Substitutions at an antibody interface with an archaeal S49 family peptidase

The surface this antibody Fv covers is a mostly helical patch of an archaeal S49 family peptidase, mixing polar and acidic side chains with a methionine and a loop histidine.

Target sequence: MTPRERELMTGMGNCYASCHEDFEHTVEMVGDARGLSIDQVKSMLEDIRGKYGKDLDYQKLRGRLPKDFPL

Starting antibody: VH: QVQLVQSGAEVKKPGSSVKVSCKASGYTFTDYDIHWVRQAPGQGLEWMGIIFPNDGLTYYNQRFKGRVTITADESTSTAYMELSSLRSEDTAVYYCARYDHEKDYILYWGQGTLVTVSS VL: DIVMTQTPLSLSVTPGQPASISCRSSQSLLHSNGNTYLHWYLQKPGQSPQLLIYKASNRLSGVPDRFSGSGSGTDFTLKISRVEAEDVGVYYCMQNLRHPLTFGQGTKLEIK

Here is the predicted structure of the unmutated complex.
Amino acid sequence: MTPRERELMTGMGNCYASCHEDFEHTVEMVGDARGLSIDQVKSMLEDIRGKYGKDLDYQKLRGRLPKDFPL
Amino acid sequence: QVQLVQSGAEVKKPGSSVKVSCKASGYTFTDYDIHWVRQAPGQGLEWMGIIFPNDGLTYYNQRFKGRVTITADESTSTAYMELSSLRSEDTAVYYCARYDHEKDYILYWGQGTLVTVSS
Amino acid sequence: DIVMTQTPLSLSVTPGQPASISCRSSQSLLHSNGNTYLHWYLQKPGQSPQLLIYKASNRLSGVPDRFSGSGSGTDFTLKISRVEAEDVGVYYCMQNLRHPLTFGQGTKLEIK
Repeated sequence: MTPRERELMTGMGNCYASCHEDFEHTVEMVGDARGLSIDQVKSMLEDIRGKYGKDLDYQKLRGRLPKDFPL
Repeated sequence: QVQLVQSGAEVKKPGSSVKVSCKASGYTFTDYDIHWVRQAPGQGLEWMGIIFPNDGLTYYNQRFKGRVTITADESTSTAYMELSSLRSEDTAVYYCARYDHEKDYILYWGQGTLVTVSS
Repeated sequence: DIVMTQTPLSLSVTPGQPASISCRSSQSLLHSNGNTYLHWYLQKPGQSPQLLIYKASNRLSGVPDRFSGSGSGTDFTLKISRVEAEDVGVYYCMQNLRHPLTFGQGTKLEIK
């Protein structure tokens, strides 16, 4: 993952860990902190999963989030 | 033993800035996020924002976004909160607090820093 | 923002008597994971807030068993079975279900 892609995945986990919002609200908060729209964040998350879904780095960061998140 | 020790009281003029420090000890600084909460005299508690020291990411209460900057220095295990364009209504005690992701609560608080803004 | 409303705002109690403080949230604090993200704090005069009860009903280790929390959804209660002089201060409920974290207005407990 690039530094920006890793930062986004880390931000998802950090945001969820500090409060327990659903996927939509977690995406909104992560986007607000980065100047990104909800759709931009969702598009980036889909792209990251497509590129790195089998990578251990991705799986570690994904494991911080609920299994029912669409990632 | 977990401790959060804050910088001393400050007296500021309107329009200036203040930077409050919060030195953490007794734990791995990057494992826990730091929240900032303020309390105006005789008033309740108001959440200002949070920093995740592991990556430096922040989230601010929209009320303060644009005037508040929260930072962390991993090498000194110290978090900072800077509030700019000070007004008299910013007179308050400012607290840092450590959040526990496993327990889902805030247990450890700094001693508080009084910031007085007067003309 | 989730609005937290406490009643009463002030309470004067004879030592040894019970006290009860209510907290109401503007929306449910129950998460789909089964946890309720409502916490109670005491701020003694001149001190930082201290945690008493977490996730609605769990007493923090070291907190006397005369303190108990109950409630669910949007209505919560903190009870002190026998008030002691050391219980004086301001009690706050707080939610961390969603950002921003929000507190009730506080309930000042005094001894008669």

All structures and binding outcomes here are predictions, with no experiment behind them. Antibody residues carry H: for heavy chain or L: for light chain, while target residues have no prefix. Numbering is sequential along each chain.

At the outset, the second heavy-chain loop lies against Glu7, Thr10, Asn14 and Met29, while H:Asp104, L:His31 and L:Tyr37 surround His20. Each step modifies the best design so far, the incumbent, and is compared with it.

The sequence containing H:Asp55→Ser, L:Tyr37→Gly, L:Asn96→Arg and L:Leu97→Ile is predicted to bind more loosely. In the incumbent, H:Asp55 hydrogen-bonds to Asn14 and L:Tyr37 rests against His20, while the other two residues only graze the target. Serine shortens the reach and glycine removes the ring, which may weaken both sites, but the variant cannot be placed reliably.

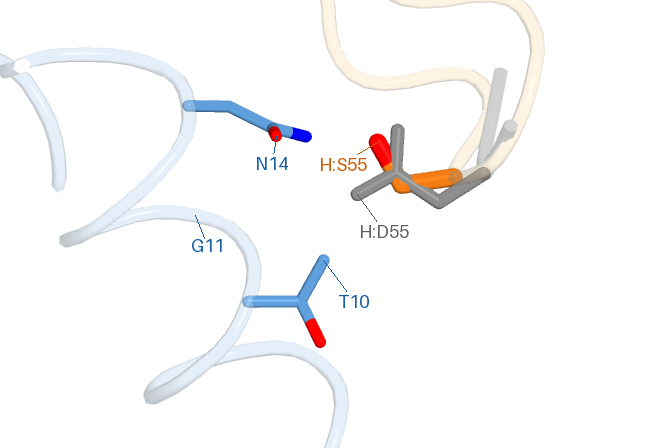
H:Asp55→Ser is shown with the old side chain gray, the new one orange, and target residues Thr10, Gly11 and Asn14 blue. Only one of the repeated predictions is pictured each time, with dashes for its possible hydrogen bonds; the text goes by what most predictions agree on, which may be fewer bonds.

Given H:Tyr99→Arg and L:His99→Tyr, the variant is expected to fall short of the incumbent. Both original rings lean on Ser18, and L:His99 also meets Met29. Without a dependable model of the new complex, the contacts cannot say which substitution is responsible.

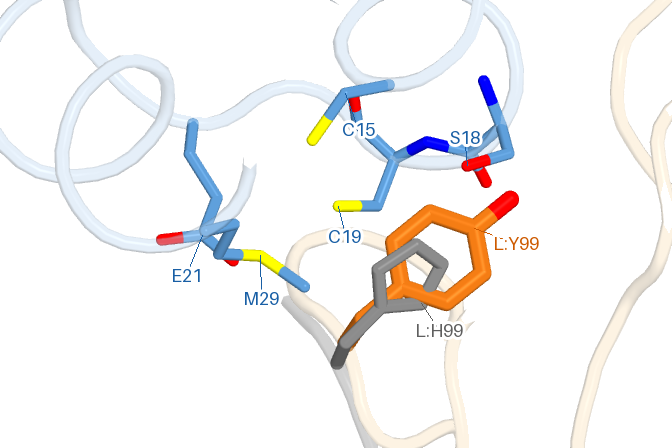
L:His99→Tyr is shown near target Cys15, Ser18 and Met29.

Scoring H:Ile50→Val with H:Leu57→Ile suggests poorer binding. H:Ile50 just brushes Ser18, and H:Leu57 lies against Glu7. Valine is shorter, and isoleucine branches nearer the backbone than leucine, so even these conservative changes may spoil the fit, though the new arrangement is uncertain. The starting design remains the incumbent.

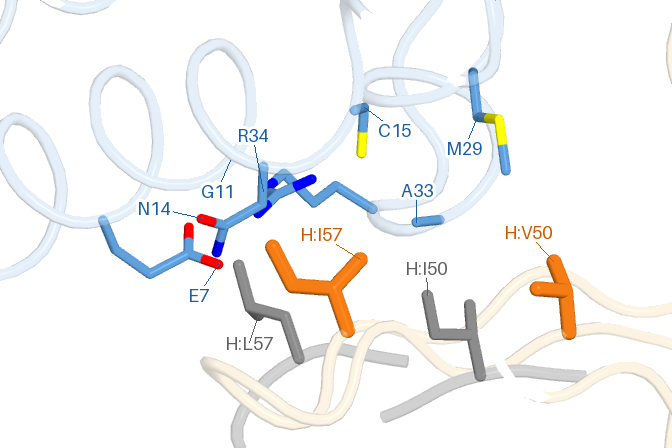
H:Leu57→Ile and H:Ile50→Val appear with target residues including Glu7, Asn14 and Met29.

According to the prediction, the variant with H:Tyr99→Arg and L:Pro100→Leu binds better than the incumbent. Where tyrosine rested on Ser18, arginine hydrogen-bonds to it, a natural pairing of a flexible donor with a hydroxyl. L:100 has no steady contact before or after, but replacing proline may relax its loop, where the L:Leu97 backbone now bonds to His20. H:Asn54 trades its hydrogen bond to Asn14 for packing, and H:His101 leaves Ala17. Both substitutions are carried forward.

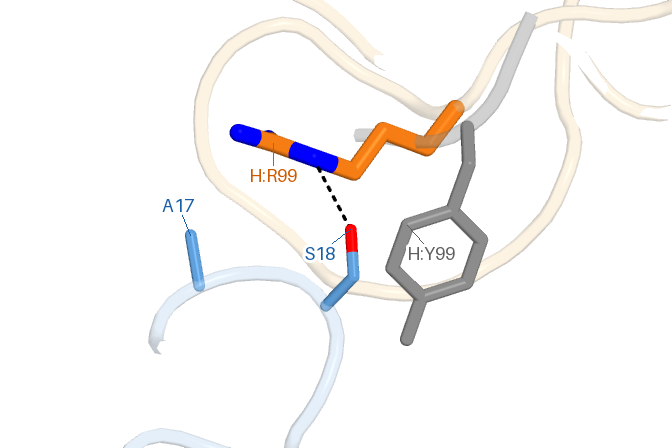
H:Tyr99→Arg is shown beside target Ala17 and Ser18.

With H:Ile50→Leu and L:Tyr37→Asp, predicted engagement of the target wanes sharply. In the incumbent, H:Ile50 sits against Met29 and L:Tyr37 against His20. A short carboxylate cannot supply the broad face of a ring, and leucine reshapes a hydrophobic contact. Either could matter, since no trustworthy placement emerges.

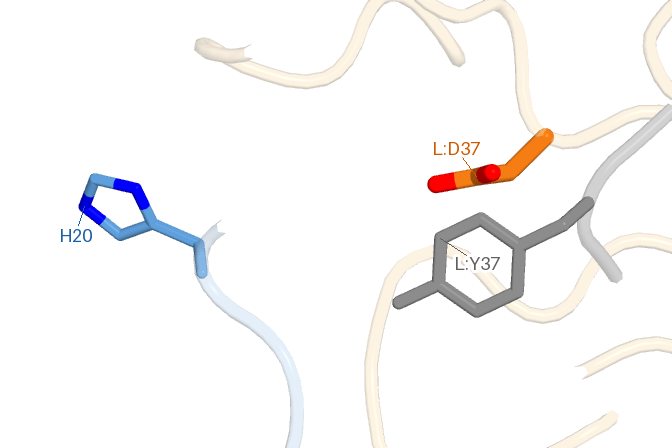
L:Tyr37→Asp is shown beside target His20.

Taken together, H:Asn54→Glu, H:Arg99→Tyr, L:Asn96→Asp and L:Leu100→Pro appear to strongly disfavor binding in the model. This step undoes the pair adopted earlier, removing the arginine that bonds to Ser18. It also puts acids where H:Asn54 touches Asn14 and where the L:Asn96 backbone bonds to His20. The new contacts are unresolved, and these effects cannot be separated.

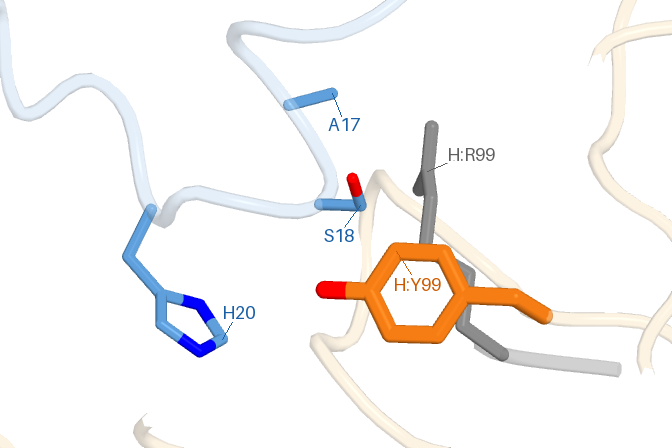
H:Arg99→Tyr appears with target Ala17, Ser18 and His20.

The sequence containing L:Asn33→Ile and L:Arg98→Asn is predicted to hold the target more loosely. L:Asn33 hardly reaches His20, but L:Arg98 forms a salt bridge with Glu28. Neutral asparagine cannot replace that charge pairing, a plausible cause, although the variant's position is uncertain.

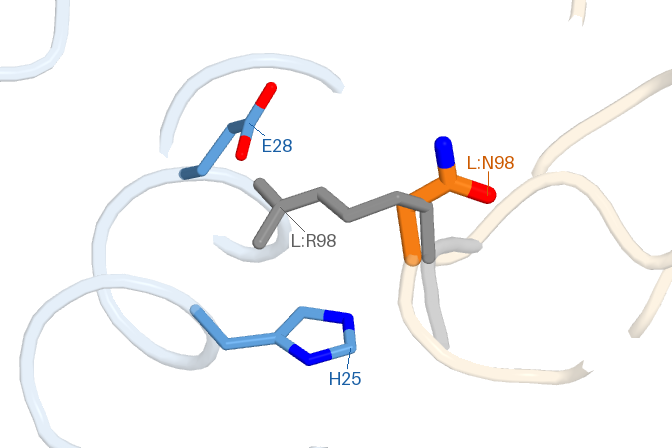
L:Arg98→Asn is shown near target His25 and Glu28.

Given H:Asp33→Leu, L:Tyr37→Val, L:Asn96→Pro and L:Arg98→His, the variant is expected to fall far short of the incumbent. No reliable complex is obtained, but the chemistry suggests several costs. Leucine cannot keep the hydrogen bond from H:Asp33 to Ser18, and histidine is a poor salt-bridge partner for Glu28. Near His20, valine offers less surface, and proline constrains a backbone that bonds to the target.

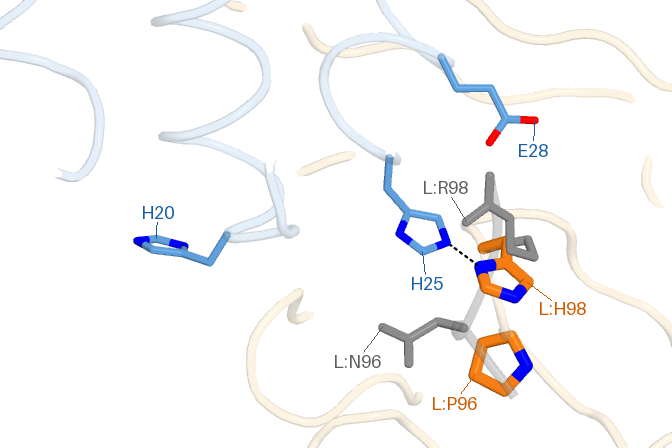
L:Arg98→His and L:Asn96→Pro appear with target His20, His25 and Glu28.

Scoring H:Asn54→Glu with H:Asp104→Glu suggests much better binding. H:Asn54 merely rested on Asn14, whereas the longer, charged glutamate forms a salt bridge with Arg64. H:Glu104 gives up the aspartate's hydrogen bond and packing with His20. Elsewhere, H:Leu57 meets Arg34, H:Arg99 settles against Ser18 and H:Lys103 reaches Ala17, while H:Asp33 loses its bond to Ser18 and H:Tyr59 leaves Met29. The salt bridge is an attractive explanation, but H:Glu54 also appeared in an earlier losing combination and is never tested alone. Both glutamates enter the incumbent.

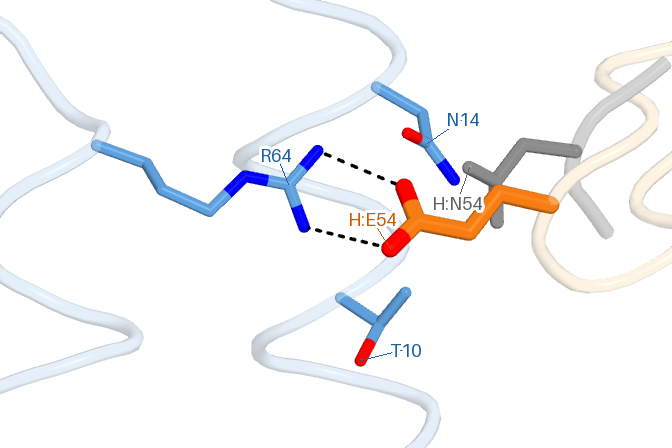
H:Asn54→Glu is shown with target Thr10, Asn14 and Arg64.

According to the prediction, the variant with L:Asn96→Asp and L:Leu97→Asn binds far worse than the incumbent. The backbone bond to His20 survives at L:96 but disappears at L:97, where asparagine only skims His20 and His25. The first light-chain loop rearranges its bonds around Cys19 and Asp22, and H:Arg99 loses its bond to Ser18. The disturbance therefore seems to spread across both chains.

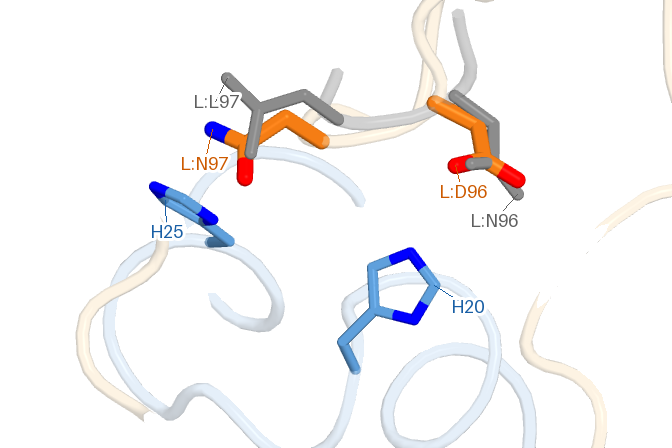
L:Leu97→Asn and L:Asn96→Asp appear beside target His20 and His25.

Modelled engagement drops steeply with H:Glu54→Leu, H:Asp55→Thr, H:Tyr59→Lys and L:Tyr37→Ala. The antibody shifts, and H:Leu54 lies on Thr10 and Asn14 in place of the bridge to Arg64. H:Thr55 loses the aspartate's hydrogen bond to Asn14 and salt bridge to Arg34, while L:Ala37 scarcely reaches His20. H:Lys59 turns simple contact with Asp32 into a salt bridge, apparently too little to compensate.

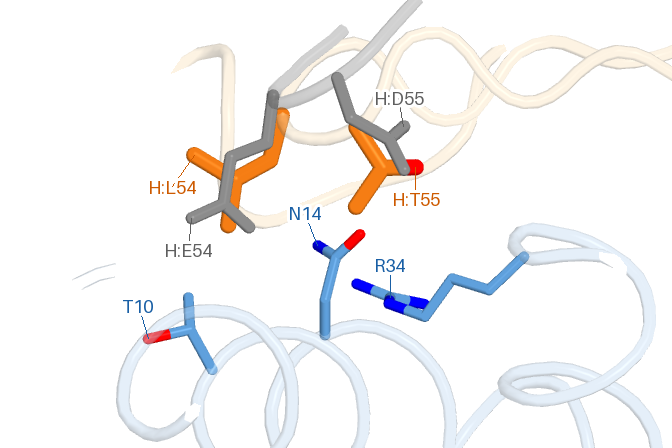
H:Asp55→Thr and H:Glu54→Leu are shown with target Thr10, Asn14 and Arg34.

As a group, H:Asp33→Gln, L:His31→Leu, L:Asn33→Gln and L:Tyr37→Arg appear to weigh heavily against predicted binding. H:Asp33 and L:Asn33 make only glancing contacts, but L:His31 and L:Tyr37 both press on His20, and L:His31 hydrogen-bonds to Asp22. Removing both rings probably dismantles that seat for His20, though the variant has no dependable structure to confirm it.

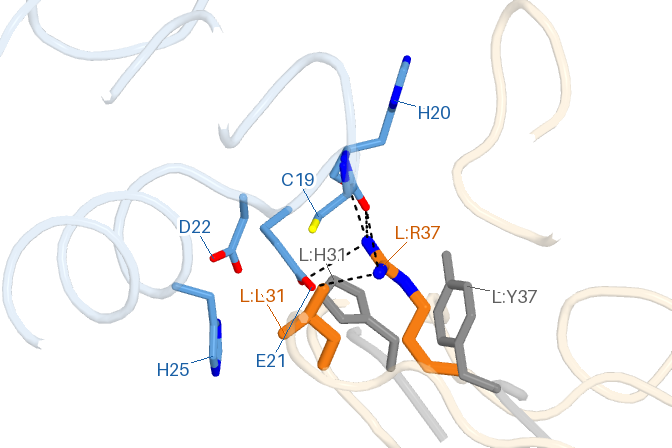
L:His31→Leu and L:Tyr37→Arg appear with target residues including His20 and Asp22.

The sequence containing H:Glu104→Asp and L:Leu101→Trp is computed to bind much more loosely. Aspartate recovers its hydrogen bond and packing with His20, and H:Asp33 bonds to Ser18 again. However, packing is lost between H:Leu57 and Arg34, H:Arg99 and Ser18, and H:Lys103 and Ala17. Neither residue at L:101 steadily touches the target, so any effect of tryptophan's bulk is presumably indirect. The contacts do not clearly explain so large a decline.

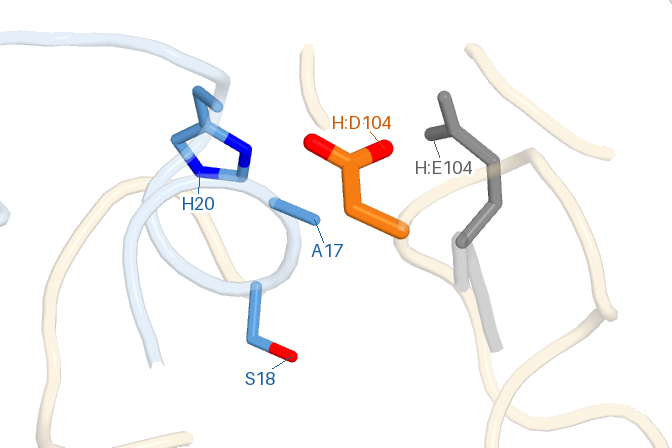
H:Glu104→Asp is shown near target Ala17, Ser18 and His20.

Given H:Arg99→His and L:Asn96→Asp, the variant is expected to trail the incumbent by a wide margin. The shorter histidine loses both the hydrogen bond and the packing with Ser18, while L:Asp96 keeps the backbone bond to His20. Lost reach at H:99 is a likely cost, but the added charge at L:96 may also hurt, as each variant carrying it has fared badly.

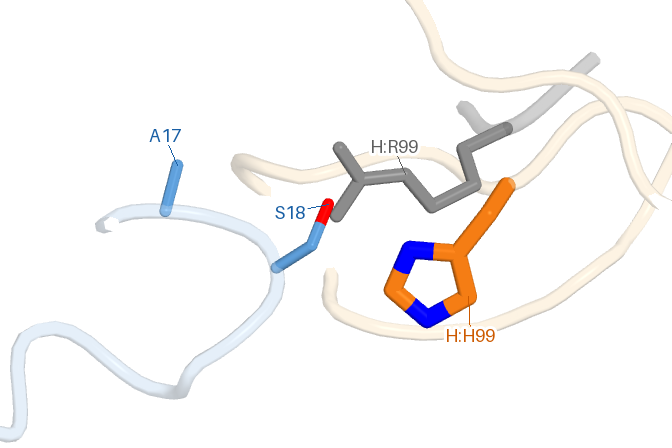
H:Arg99→His appears beside target Ala17 and Ser18.

Scoring H:Asp55→Asn, H:Thr58→Ala, L:Leu97→Asn and L:His99→Tyr suggests better binding. H:Asn55 keeps the Thr10 contact and Asn14 hydrogen bond without the bridge to Arg34. L:Tyr99 retains Met29 and the bond to Asp32, against which it now also rests, but lets go of His25 and Glu28. H:Ala58 sheds a faint contact with Ala33, and L:Asn97 loses the backbone bond to His20.

The antibody also shifts, bringing H:Leu57 onto Glu7 and Thr10 and letting H:Tyr59 bond to Asn14, as H:Phe52 leaves Cys15 and Met29. Both light-chain substitutions occurred in losing variants, so their value may depend on their companions. All four are kept.

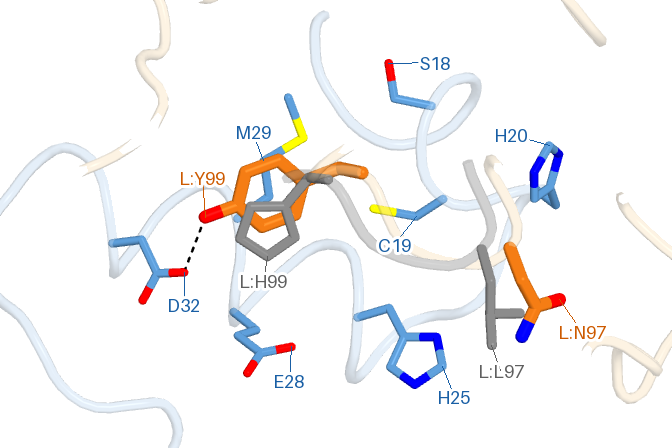
L:His99→Tyr and L:Leu97→Asn are shown with target residues including His20, Met29 and Asp32.

This incumbent is the best design overall, with a confidently modelled interface and far better predicted binding than the start. It carries H:Asn54→Glu, H:Asp55→Asn, H:Thr58→Ala, H:Tyr99→Arg, H:Asp104→Glu, L:Leu97→Asn, L:His99→Tyr and L:Pro100→Leu.

Final antibody: VH: QVQLVQSGAEVKKPGSSVKVSCKASGYTFTDYDIHWVRQAPGQGLEWMGIIFPENGLAYYNQRFKGRVTITADESTSTAYMELSSLRSEDTAVYYCARRDHEKEYILYWGQGTLVTVSS VL: DIVMTQTPLSLSVTPGQPASISCRSSQSLLHSNGNTYLHWYLQKPGQSPQLLIYKASNRLSGVPDRFSGSGSGTDFTLKISRVEAEDVGVYYCMQNNRYLLTFGQGTKLEIK

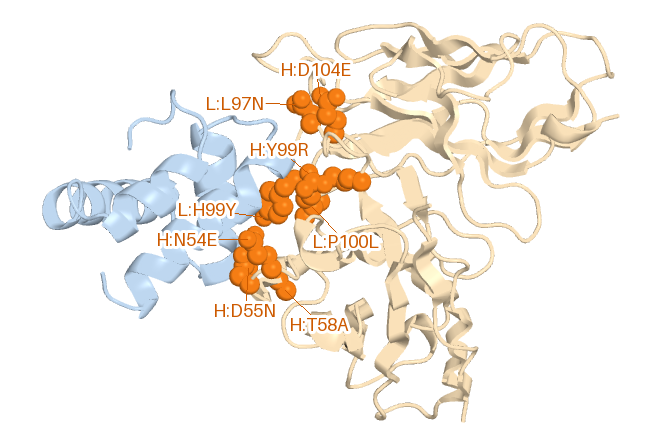
The whole final complex shows the target in pale blue and the antibody in pale orange, with side chains that differ from the start as orange spheres.

On the heavy chain, the predictions favor a long acid at H:54 to reach Arg64, asparagine or aspartate at H:55 to bond with Asn14, and arginine at H:99 for Ser18. H:Phe52, H:Leu57 and H:Tyr59 supply aromatic and hydrophobic surface against the helices. On the light chain, they favor rings at L:31 and L:37 around His20, asparagine at L:96 with its backbone bonded to that histidine, a positive charge at L:98 opposite Glu28, and a hydrogen-bonding ring at L:99 against Met29 and Asp32.

The predictions discourage combinations that replace L:Tyr37, L:Asn96 or L:Arg98, or that remove H:Arg99 or H:Glu54. Because every substitution is tested in company, these preferences are best applied as compatible sets, checking the whole interface after each change.